Student: The target is a thiosulfate sulfurtransferase from Actinomycetes, possibly just one domain of it, with this sequence: MTVTDTPTSRTLEIVHAAQEKLDRLTPQEAAAALDQGVLFIDTRTSEEQAADGVIPGAISVPRNAVEAFLDPTHRPLFTPEEAADLPPVPEPDQQVIVLCNLGLASSLSAASLQRIGLRGATDVEGGFQAWKAAGLPVVDASSS
The binder is a nanobody, and its starting sequence is: EVQLVESGGGLVQAGGSLRLSCVASGISLDRRTMAWYRQPPGNERDWVATIGRHGTFYADSVKGRFTVSRDNAKNTLYLQMNSLEPEDTATYYCWDRRNDIWGQGTLVTVSS

Modelled complex:
């Protein structure tokens, strides 16, 4: 339940439950991790990236593909064309950061990645909007 | 119930090294996200370093000079500070993110 007595969102209940299982990062911690070479996945749509910019060094992967793209056991199912630009497969305990716009859907994605064996998967508190509000690096989508 | 006690602060010359300790009780530090913050005189607390389950992270101002670590057997968090500069002068705090609990702080003074 939220701290209020209003009816709670079932979607937020699922999101909050996922978040309790994650070692979520602040935008500043996520930026430090990215500078250290941690795999950083931006699941925002191309429209969102075009409108708001992209994080330099992040890899764009659609939300609906992120599990398959990072799962080594799924890789043989891709065509050679699909496989050409897949992100690197992290080791099971390697940290992986997943980003969405507001830090809600990415928590579900990170929890799903943990279920497929990526124990270091997590996301960013407040998502891209919190990253941008913190004044962290953003570039135009055309220049990345 | 949960307590964090920092120690190891003191006066050190620029270029020197110092190791801070944060002994935890009431919680286990094993795979727990812990952070170091510092408060320079007359300023707000600034993030220094975080040790999480899967990695360590550092503010730009300390990257390459400071190392955060933990010793689970002693339930102790460490901050190794090398190549200290006068700008590192501050009270250093450890922080348990889960419970939002801070230690009392330990003062580090770096003289030029």
């Amino acid at each position: 339940m939220t701290v209020t007595d209003t009816p709670t969102s079932r979607t937020l209940e699922i999101v909050h439950a996922a978040q309790e299982k994650l070692d979520r990062l602040t935008p500043q911690e996520a930026a430090a991790a990215l500078d250290q070479g941690v795999l950083f996945i931006d699941t925002r749509t191309s429209e969102e990236q075009a409108a708001d910019g992209v994080i330099p060094g992040a890899i764009s992967v659609p939300r609906n593909a992120v599990e398959a793209f990072l799962d080594p056991t799924h890789r043989p199912l891709f065509t050679p064309e699909e496989a050409a630009d897949l992100p690197p497969v992290p080791e099971p305990d390697q940290q992986v950061i997943v980003l969405c716009n507001l830090g809600l859907a990415s928590s579900l994605s990170a929890a799903s990645l943990q279920r497929i064996g990526l124990r270091g998967a997590t996301d960013v508190e407040g998502g891209f909007q919190a990253w941008k509000a913190a004044g962290l690096p953003v570039v135009d989508a055309s220049s990345s | 119930e949960v307590q964090l006690v920092e120690s190891g602060g003191g006066l050190v010359q620029a270029g020197g090294s110092l190791r801070l300790s944060c002994v935890a009780s009431g919680i286990s530090l094993d795979r727990r996200t812990m952070a170091w913050y510092r408060q320079p005189p007359g300023n707000e607390r600034d993030w220094v370093a975080t040790i999480g389950r899967h990695g360590t992270f550092y503010a730009d101002s300390v990257k390459g000079r400071f190392t955060v670590s933990r010793d689970n057997a002693k339930n102790t968090l460490y901050l190794q500070m090398n190549s200290l500069e006068p700008e590192d002068t501050a009270t250093y705090y450890c922080w348990d993110r889960r419970n939002d609990i801070w230690g009392q702080g330990t003062l580090v003074t770096v003289s030029s």
Where on the target does it sit?

Tutor: On a surface made of helix residues Q28, E29, A32, A33, D35 and Q36, and loop residues D23, R24, L25, T26, V38, D93, Q95, R119, G120 and E125. It has several acids, a small greasy patch around A32 and A33, and a basic residue, R119, toward one side. In the starting design, the binder's W47 packs on Q28, E29 and A32, its K63 pairs with D35, and its R97 pairs with E29. Numbering simply runs along each chain, so it is not an antibody scheme. The structures are computed models, and whether a substitution raises, lowers or preserves binding is also a computed judgement, not a measurement.

Student: Start with R to E at position 53. Does it strengthen how the binder holds onto the target?

Tutor: R53 is in CDR2, where its backbone hydrogen-bonds to the target's D23. Yes, binding is predicted to be much stronger, and E53 is carried forward. Yet E53 makes no steady contact of its own, while the binder's T33 now packs on D23. The contacts don't explain so large a gain. One possibility is that R53 placed positive charge unhelpfully near the target's R119, which the neighbouring H54 touches.

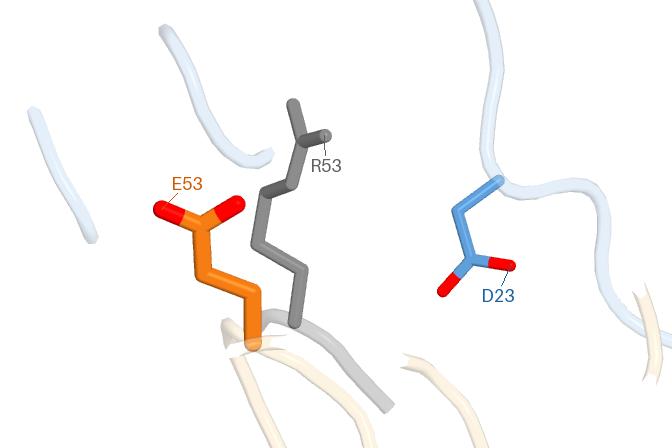
Close-up of R to E at position 53, with the old side chain in gray, the new one in orange and the target's D23 in blue. Here and below, any dashes link polar atoms that lie close in one sampled model; the text follows the consensus of the predictions, so the two can differ.

Student: Next is T to W at position 33. Is it correct to say that this mutant outperforms the running best?

Tutor: T33, in CDR1, hydrogen-bonds to D23 and packs on it. The claim doesn't hold: the mutant is predicted to be on par, so T33 stays. W33 keeps both D23 contacts and adds packing on L25 and Q95. Elsewhere, the binder's H54 loses a hydrogen bond to the backbone of R119, and R97 loses a salt bridge with D23, though R98 gains one. The extra packing may simply be offset by those losses.

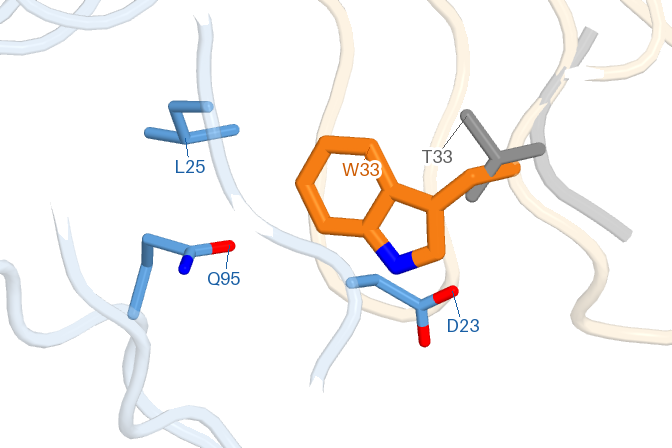
Close-up of T to W at position 33, with the target's D23, L25 and Q95.

Student: And T to D at position 33? Is that an improvement over the running best?

Tutor: The same T33 contacts with D23 are at stake. No, it is a large step backward in the predictions, and T33 stays. The model can't settle on a reliable placement for this mutant, so there are no new contacts to read. The likely problem is charge: D33 would bring a second acid up to the target's D23.

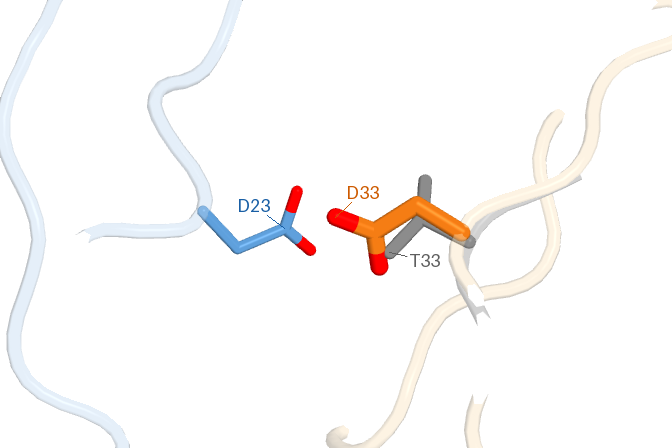
Close-up of T to D at position 33, laid onto the earlier design's pose, with the target's D23.

Student: Now T to N at position 50. Favourable or unfavourable for binding?

Tutor: T50, in CDR2, hydrogen-bonds to the target's E29 and packs on it. The substitution is predicted to be strongly unfavourable, and T50 stays. Again the modelled interface is too uncertain to interpret. N is polar too, so polarity alone isn't enough; its somewhat larger side chain may fit poorly here.

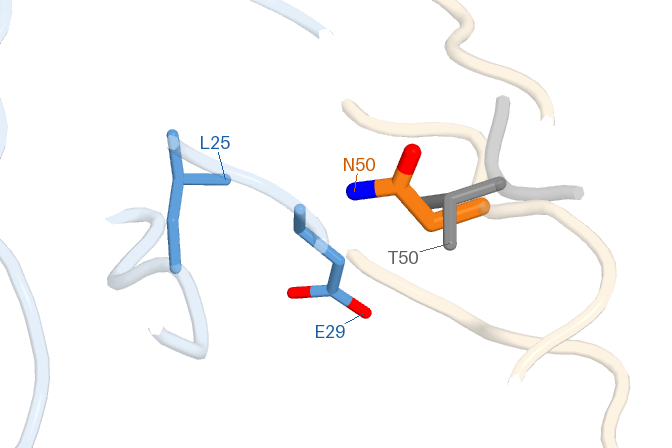
Close-up of T to N at position 50, with the target's L25 and E29.

Student: Back to position 33, with T to N. Better binder, worse binder, or equivalent?

Tutor: T33 still has its hydrogen bond and packing on D23. A better binder, by prediction, so N33 joins E53 in the running best. N33 packs on D23 without the hydrogen bond. Nearby, the binder's R98 gains a salt bridge with D23 as R97 loses its own, and E53 now lies close to D23, like charge near like. That mixed picture doesn't explain the gain.

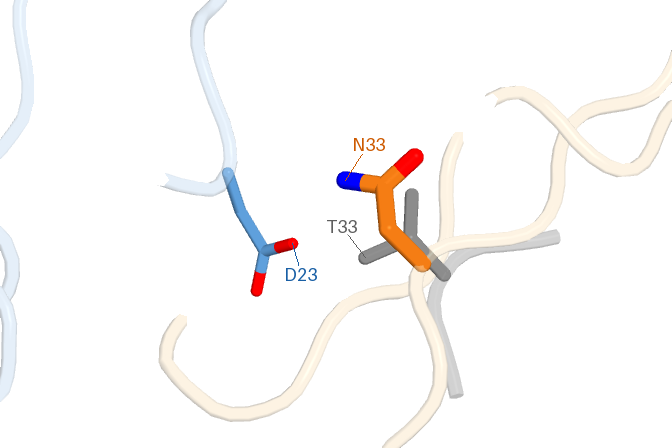
Close-up of T to N at position 33, with the target's D23.

Student: Two substitutions together: F to T at position 57 and Y to R at position 58. Which way do they push binding?

Tutor: Both are in CDR2. F57 packs on A32, A33 and Q95, while Y58 only grazes A32 and Q36. The push is sharply downward in the predictions, so F57 and Y58 stay. No dependable pose emerges. Small, polar T57 probably can't cover the greasy patch as F57 does, but the pair was never separated, so R58 may share the blame.

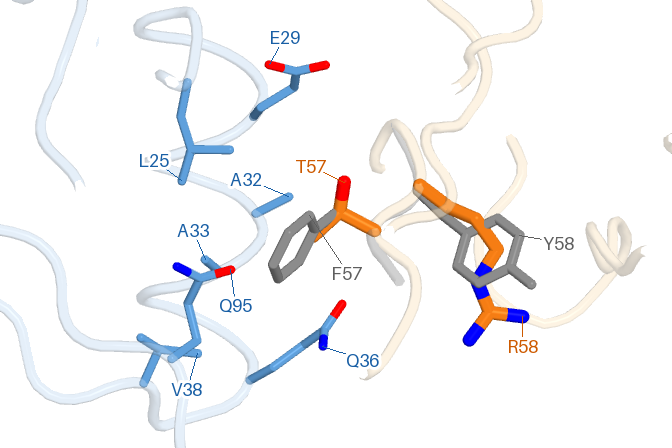
Close-up of F to T at position 57 and Y to R at position 58, laid onto the earlier design's pose, with the target's L25, E29, A32, A33, Q36, V38 and Q95.

Student: What about G to I at position 52? Does it strengthen the hold on the target?

Tutor: G52, in CDR2, makes no steady contact with the target. No, predicted binding gets far weaker, and G52 stays. I52 does pack on Q95, but the binder's H54 loses its hydrogen bonds to the backbone of D93 and R119, and its packing on R119. The bulkier side chain probably disturbs its neighbour, costing more than it brings.

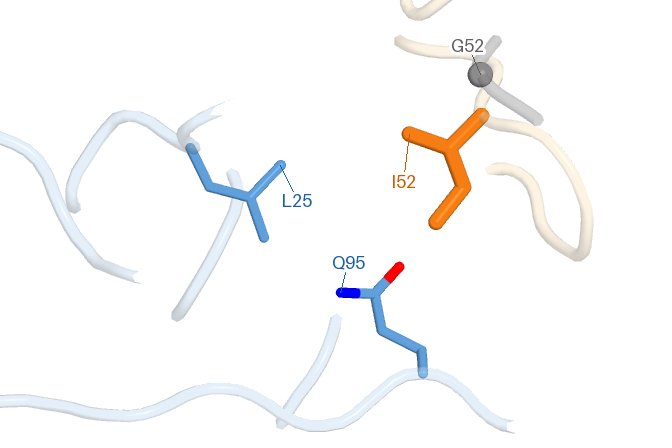
Close-up of G to I at position 52, with the target's L25 and Q95.

Student: Then F to W at position 57. Would it be correct to say it outperforms the running best?

Tutor: F57 packs on A32, A33 and Q95. No, it is expected to underperform, and F57 stays. W57 keeps those contacts and adds Q36 and V38, so the contacts don't explain the loss. More contact is not automatically better binding.

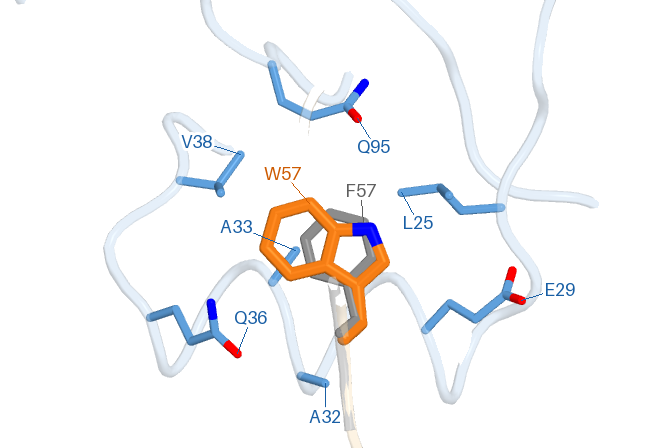
Close-up of F to W at position 57, with the target's L25, E29, A32, A33, Q36, V38 and Q95.

Student: Another pair: N to Q at position 33 and H to F at position 54. An improvement over the running best?

Tutor: N33 packs on D23. H54, in CDR2, hydrogen-bonds to the backbone of D93 and R119 and packs on D93, Q95, R119 and G120. Yes, a predicted improvement, so Q33 and F54 are both carried forward. Q33 still packs on D23 and adds a hydrogen bond to the backbone of R24. F54 keeps all of H54's packing but loses its hydrogen bonds. The binder's E53 now forms a salt bridge with R119 and is no longer crowded against D23. Q33's longer side chain may help it reach R24, but the two substitutions can't be credited separately.

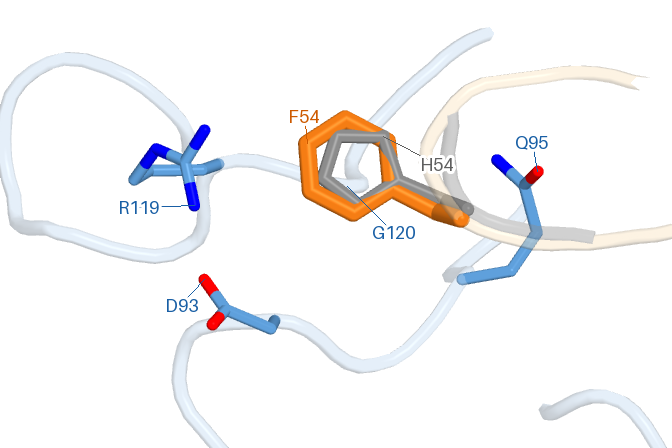
Close-up of H to F at position 54, with the target's D93, Q95, R119 and G120.

Student: Is R to N at position 98 favourable or unfavourable?

Tutor: R98, in CDR3, forms a salt bridge with D23. Neither: the prediction is neutral, and R98 stays. The shorter, uncharged N98 hardly reaches D23, which suggests that this salt bridge adds little overall.

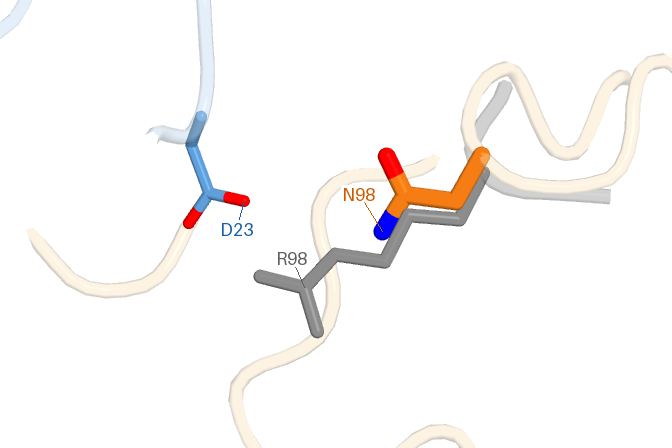
Close-up of R to N at position 98, with the target's D23.

Student: Evaluate F to H at position 57: better, worse, or equivalent?

Tutor: In the current running best, F57 packs on L25, A33 and Q95. Equivalent, according to the predictions, so F57 stays. H57 packs only on A33 but hydrogen-bonds to Q36 and Q95, and the binder's Q33 gains a hydrogen bond to the backbone of D23. H is both aromatic and polar, so new polar contacts may be making up for lost packing.

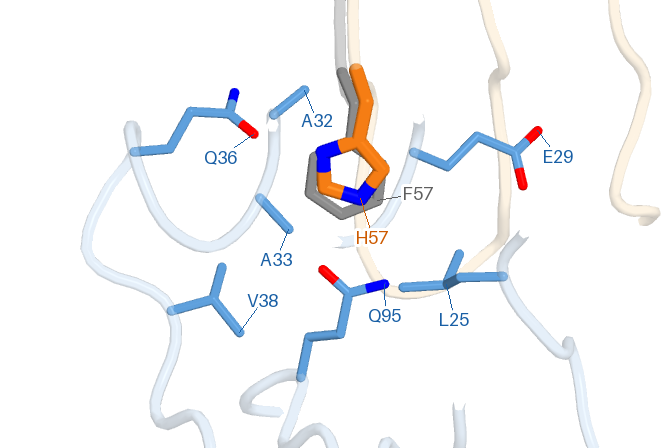
Close-up of F to H at position 57, with the target's L25, E29, A32, A33, Q36, V38 and Q95.

Student: In which direction does F to Y at position 54 push binding?

Tutor: F54 packs on D93, Q95, R119 and G120. Nowhere, as far as the models can tell, and F54 stays. Y54 packs on the same four residues, as might be expected from another aromatic ring of similar size. Around it, Q33 gains a hydrogen bond to the backbone of D23, while E53 loses its salt bridge with R119 and sits near D23 again.

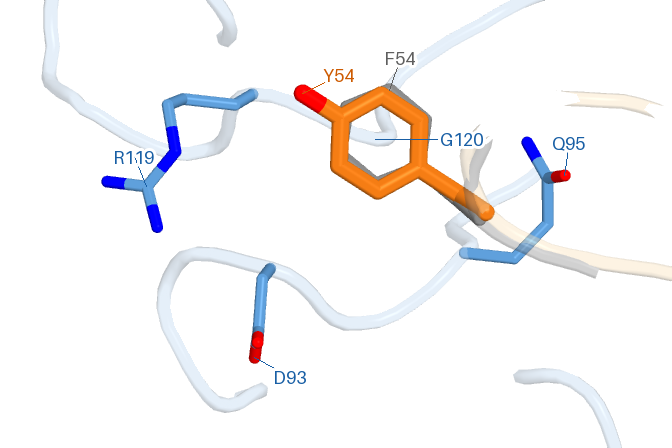
Close-up of F to Y at position 54, with the target's D93, Q95, R119 and G120.

Student: Try F to W at position 57 along with R to H at position 98. Does the pair strengthen binding?

Tutor: F57 packs on L25, A33 and Q95, and R98 pairs with D23. No, predicted binding stays roughly where it was, and so does the running best. W57 packs on A32, A33, Q36, V38 and Q95, H98 hydrogen-bonds to D23, and Q33 gains a hydrogen bond to the backbone of D23. Both new side chains keep a role, but their separate effects remain unknown.

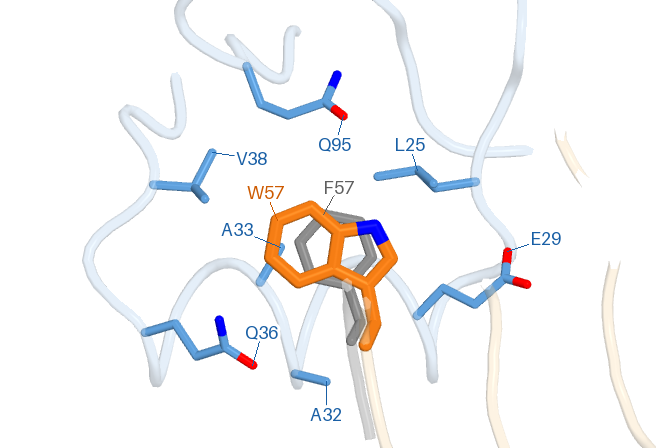
Close-up of F to W at position 57, with the target's L25, E29, A32, A33, Q36, V38 and Q95.

Student: Does E to Q at position 53 outperform the running best?

Tutor: E53 forms the salt bridge with R119. It doesn't; the mutant is predicted to be on par, and E53 stays. Q53 is about the same size but uncharged, and it makes no steady contact. The salt bridge therefore seems to matter little to the prediction.

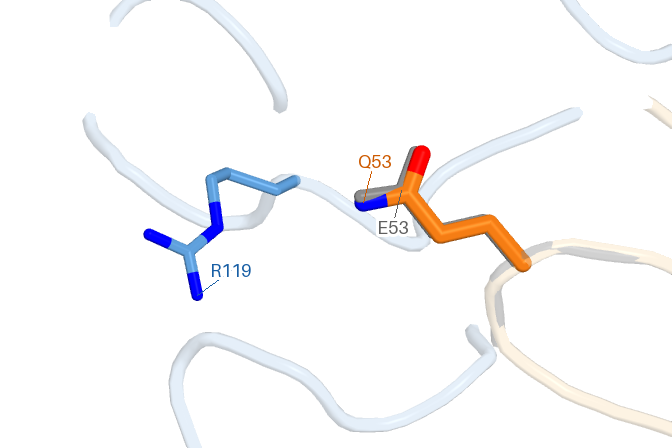
Close-up of E to Q at position 53, with the target's R119.

Student: And F to S at position 57 together with R to H at position 98: an improvement?

Tutor: The starting contacts are F57's packing on L25, A33 and Q95, and R98's salt bridge with D23. No, it is a predicted step backward, and neither is kept. S57 only skims E29, A32, A33 and Q36. H98 hydrogen-bonds to D23, and Q33 again gains a bond to that residue's backbone. Since H98 alongside W57 was on par, the small S57 is the likelier cause.

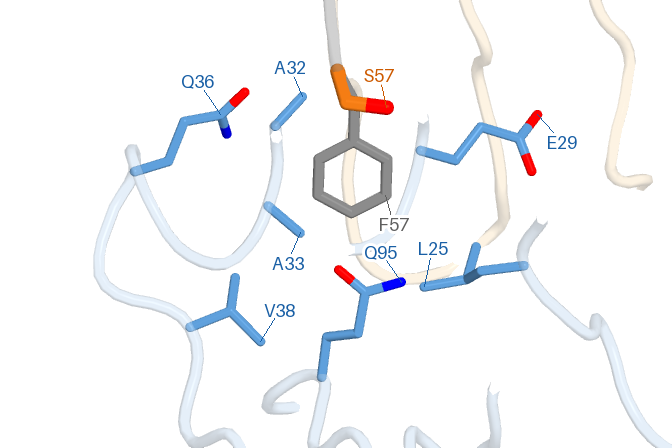
Close-up of F to S at position 57, with the target's L25, E29, A32, A33, Q36, V38 and Q95.

Student: F to N at position 54 and R to D at position 97, together. Favourable or unfavourable?

Tutor: F54 packs on D93, Q95, R119 and G120. R97, in CDR3, hydrogen-bonds to the backbone of R24 and forms a salt bridge with E29. The pair is predicted to be strongly unfavourable, and both F54 and R97 stay. The model offers no trustworthy pose. D97 would set an acid against E29, and N54 would give up an aromatic surface, but the two effects can't be told apart.

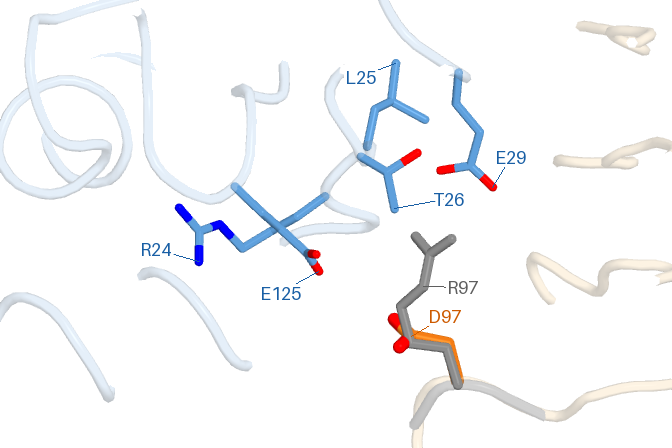
Close-up of R to D at position 97, laid onto the earlier design's pose, with the target's R24, L25, T26, E29 and E125.

Student: So which design is the overall best?

Tutor: The one with Q33, E53 and F54, predicted to bind far better than the starting design: EVQLVESGGGLVQAGGSLRLSCVASGISLDRRQMAWYRQPPGNERDWVATIGEFGTFYADSVKGRFTVSRDNAKNTLYLQMNSLEPEDTATYYCWDRRNDIWGQGTLVTVSS

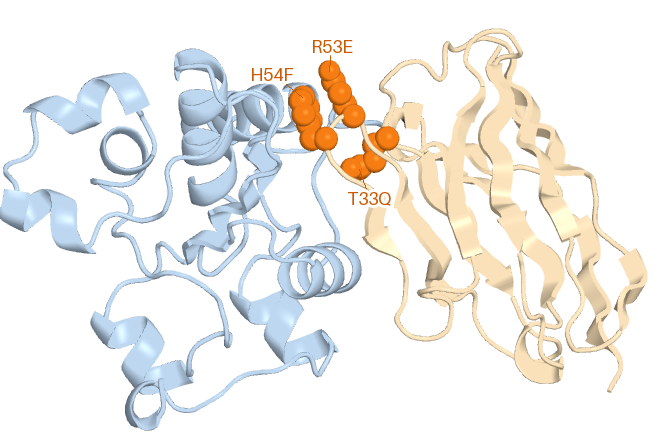
The whole final complex, with the target in pale blue, the binder in pale orange, and the side chains that differ from the start as orange spheres.

Student: What does this target want from a binder?

Tutor: The predictions favor an uncharged polar side chain at position 33, N or Q, beside D23; W is tolerated, but D is strongly disfavored. At position 53 they favor losing R, with E and Q about equal. Position 54 suits an aromatic, F or Y, over D93, Q95, R119 and G120. Position 57 also suits an aromatic against the A33 patch: F or H, with W less consistent, while S and T did poorly, though only in pairs. T50 beside E29 and G52 are best left alone, given how badly N and I fared there. R97 looks worth keeping opposite E29, though D97 was tried only alongside N54. Position 98 is forgiving, since N matches R. W47 and T56 also make contacts, but neither was varied. Above all, avoid new acids facing D23 or E29, bulk at position 52, and small polar side chains where an aromatic covers the surface.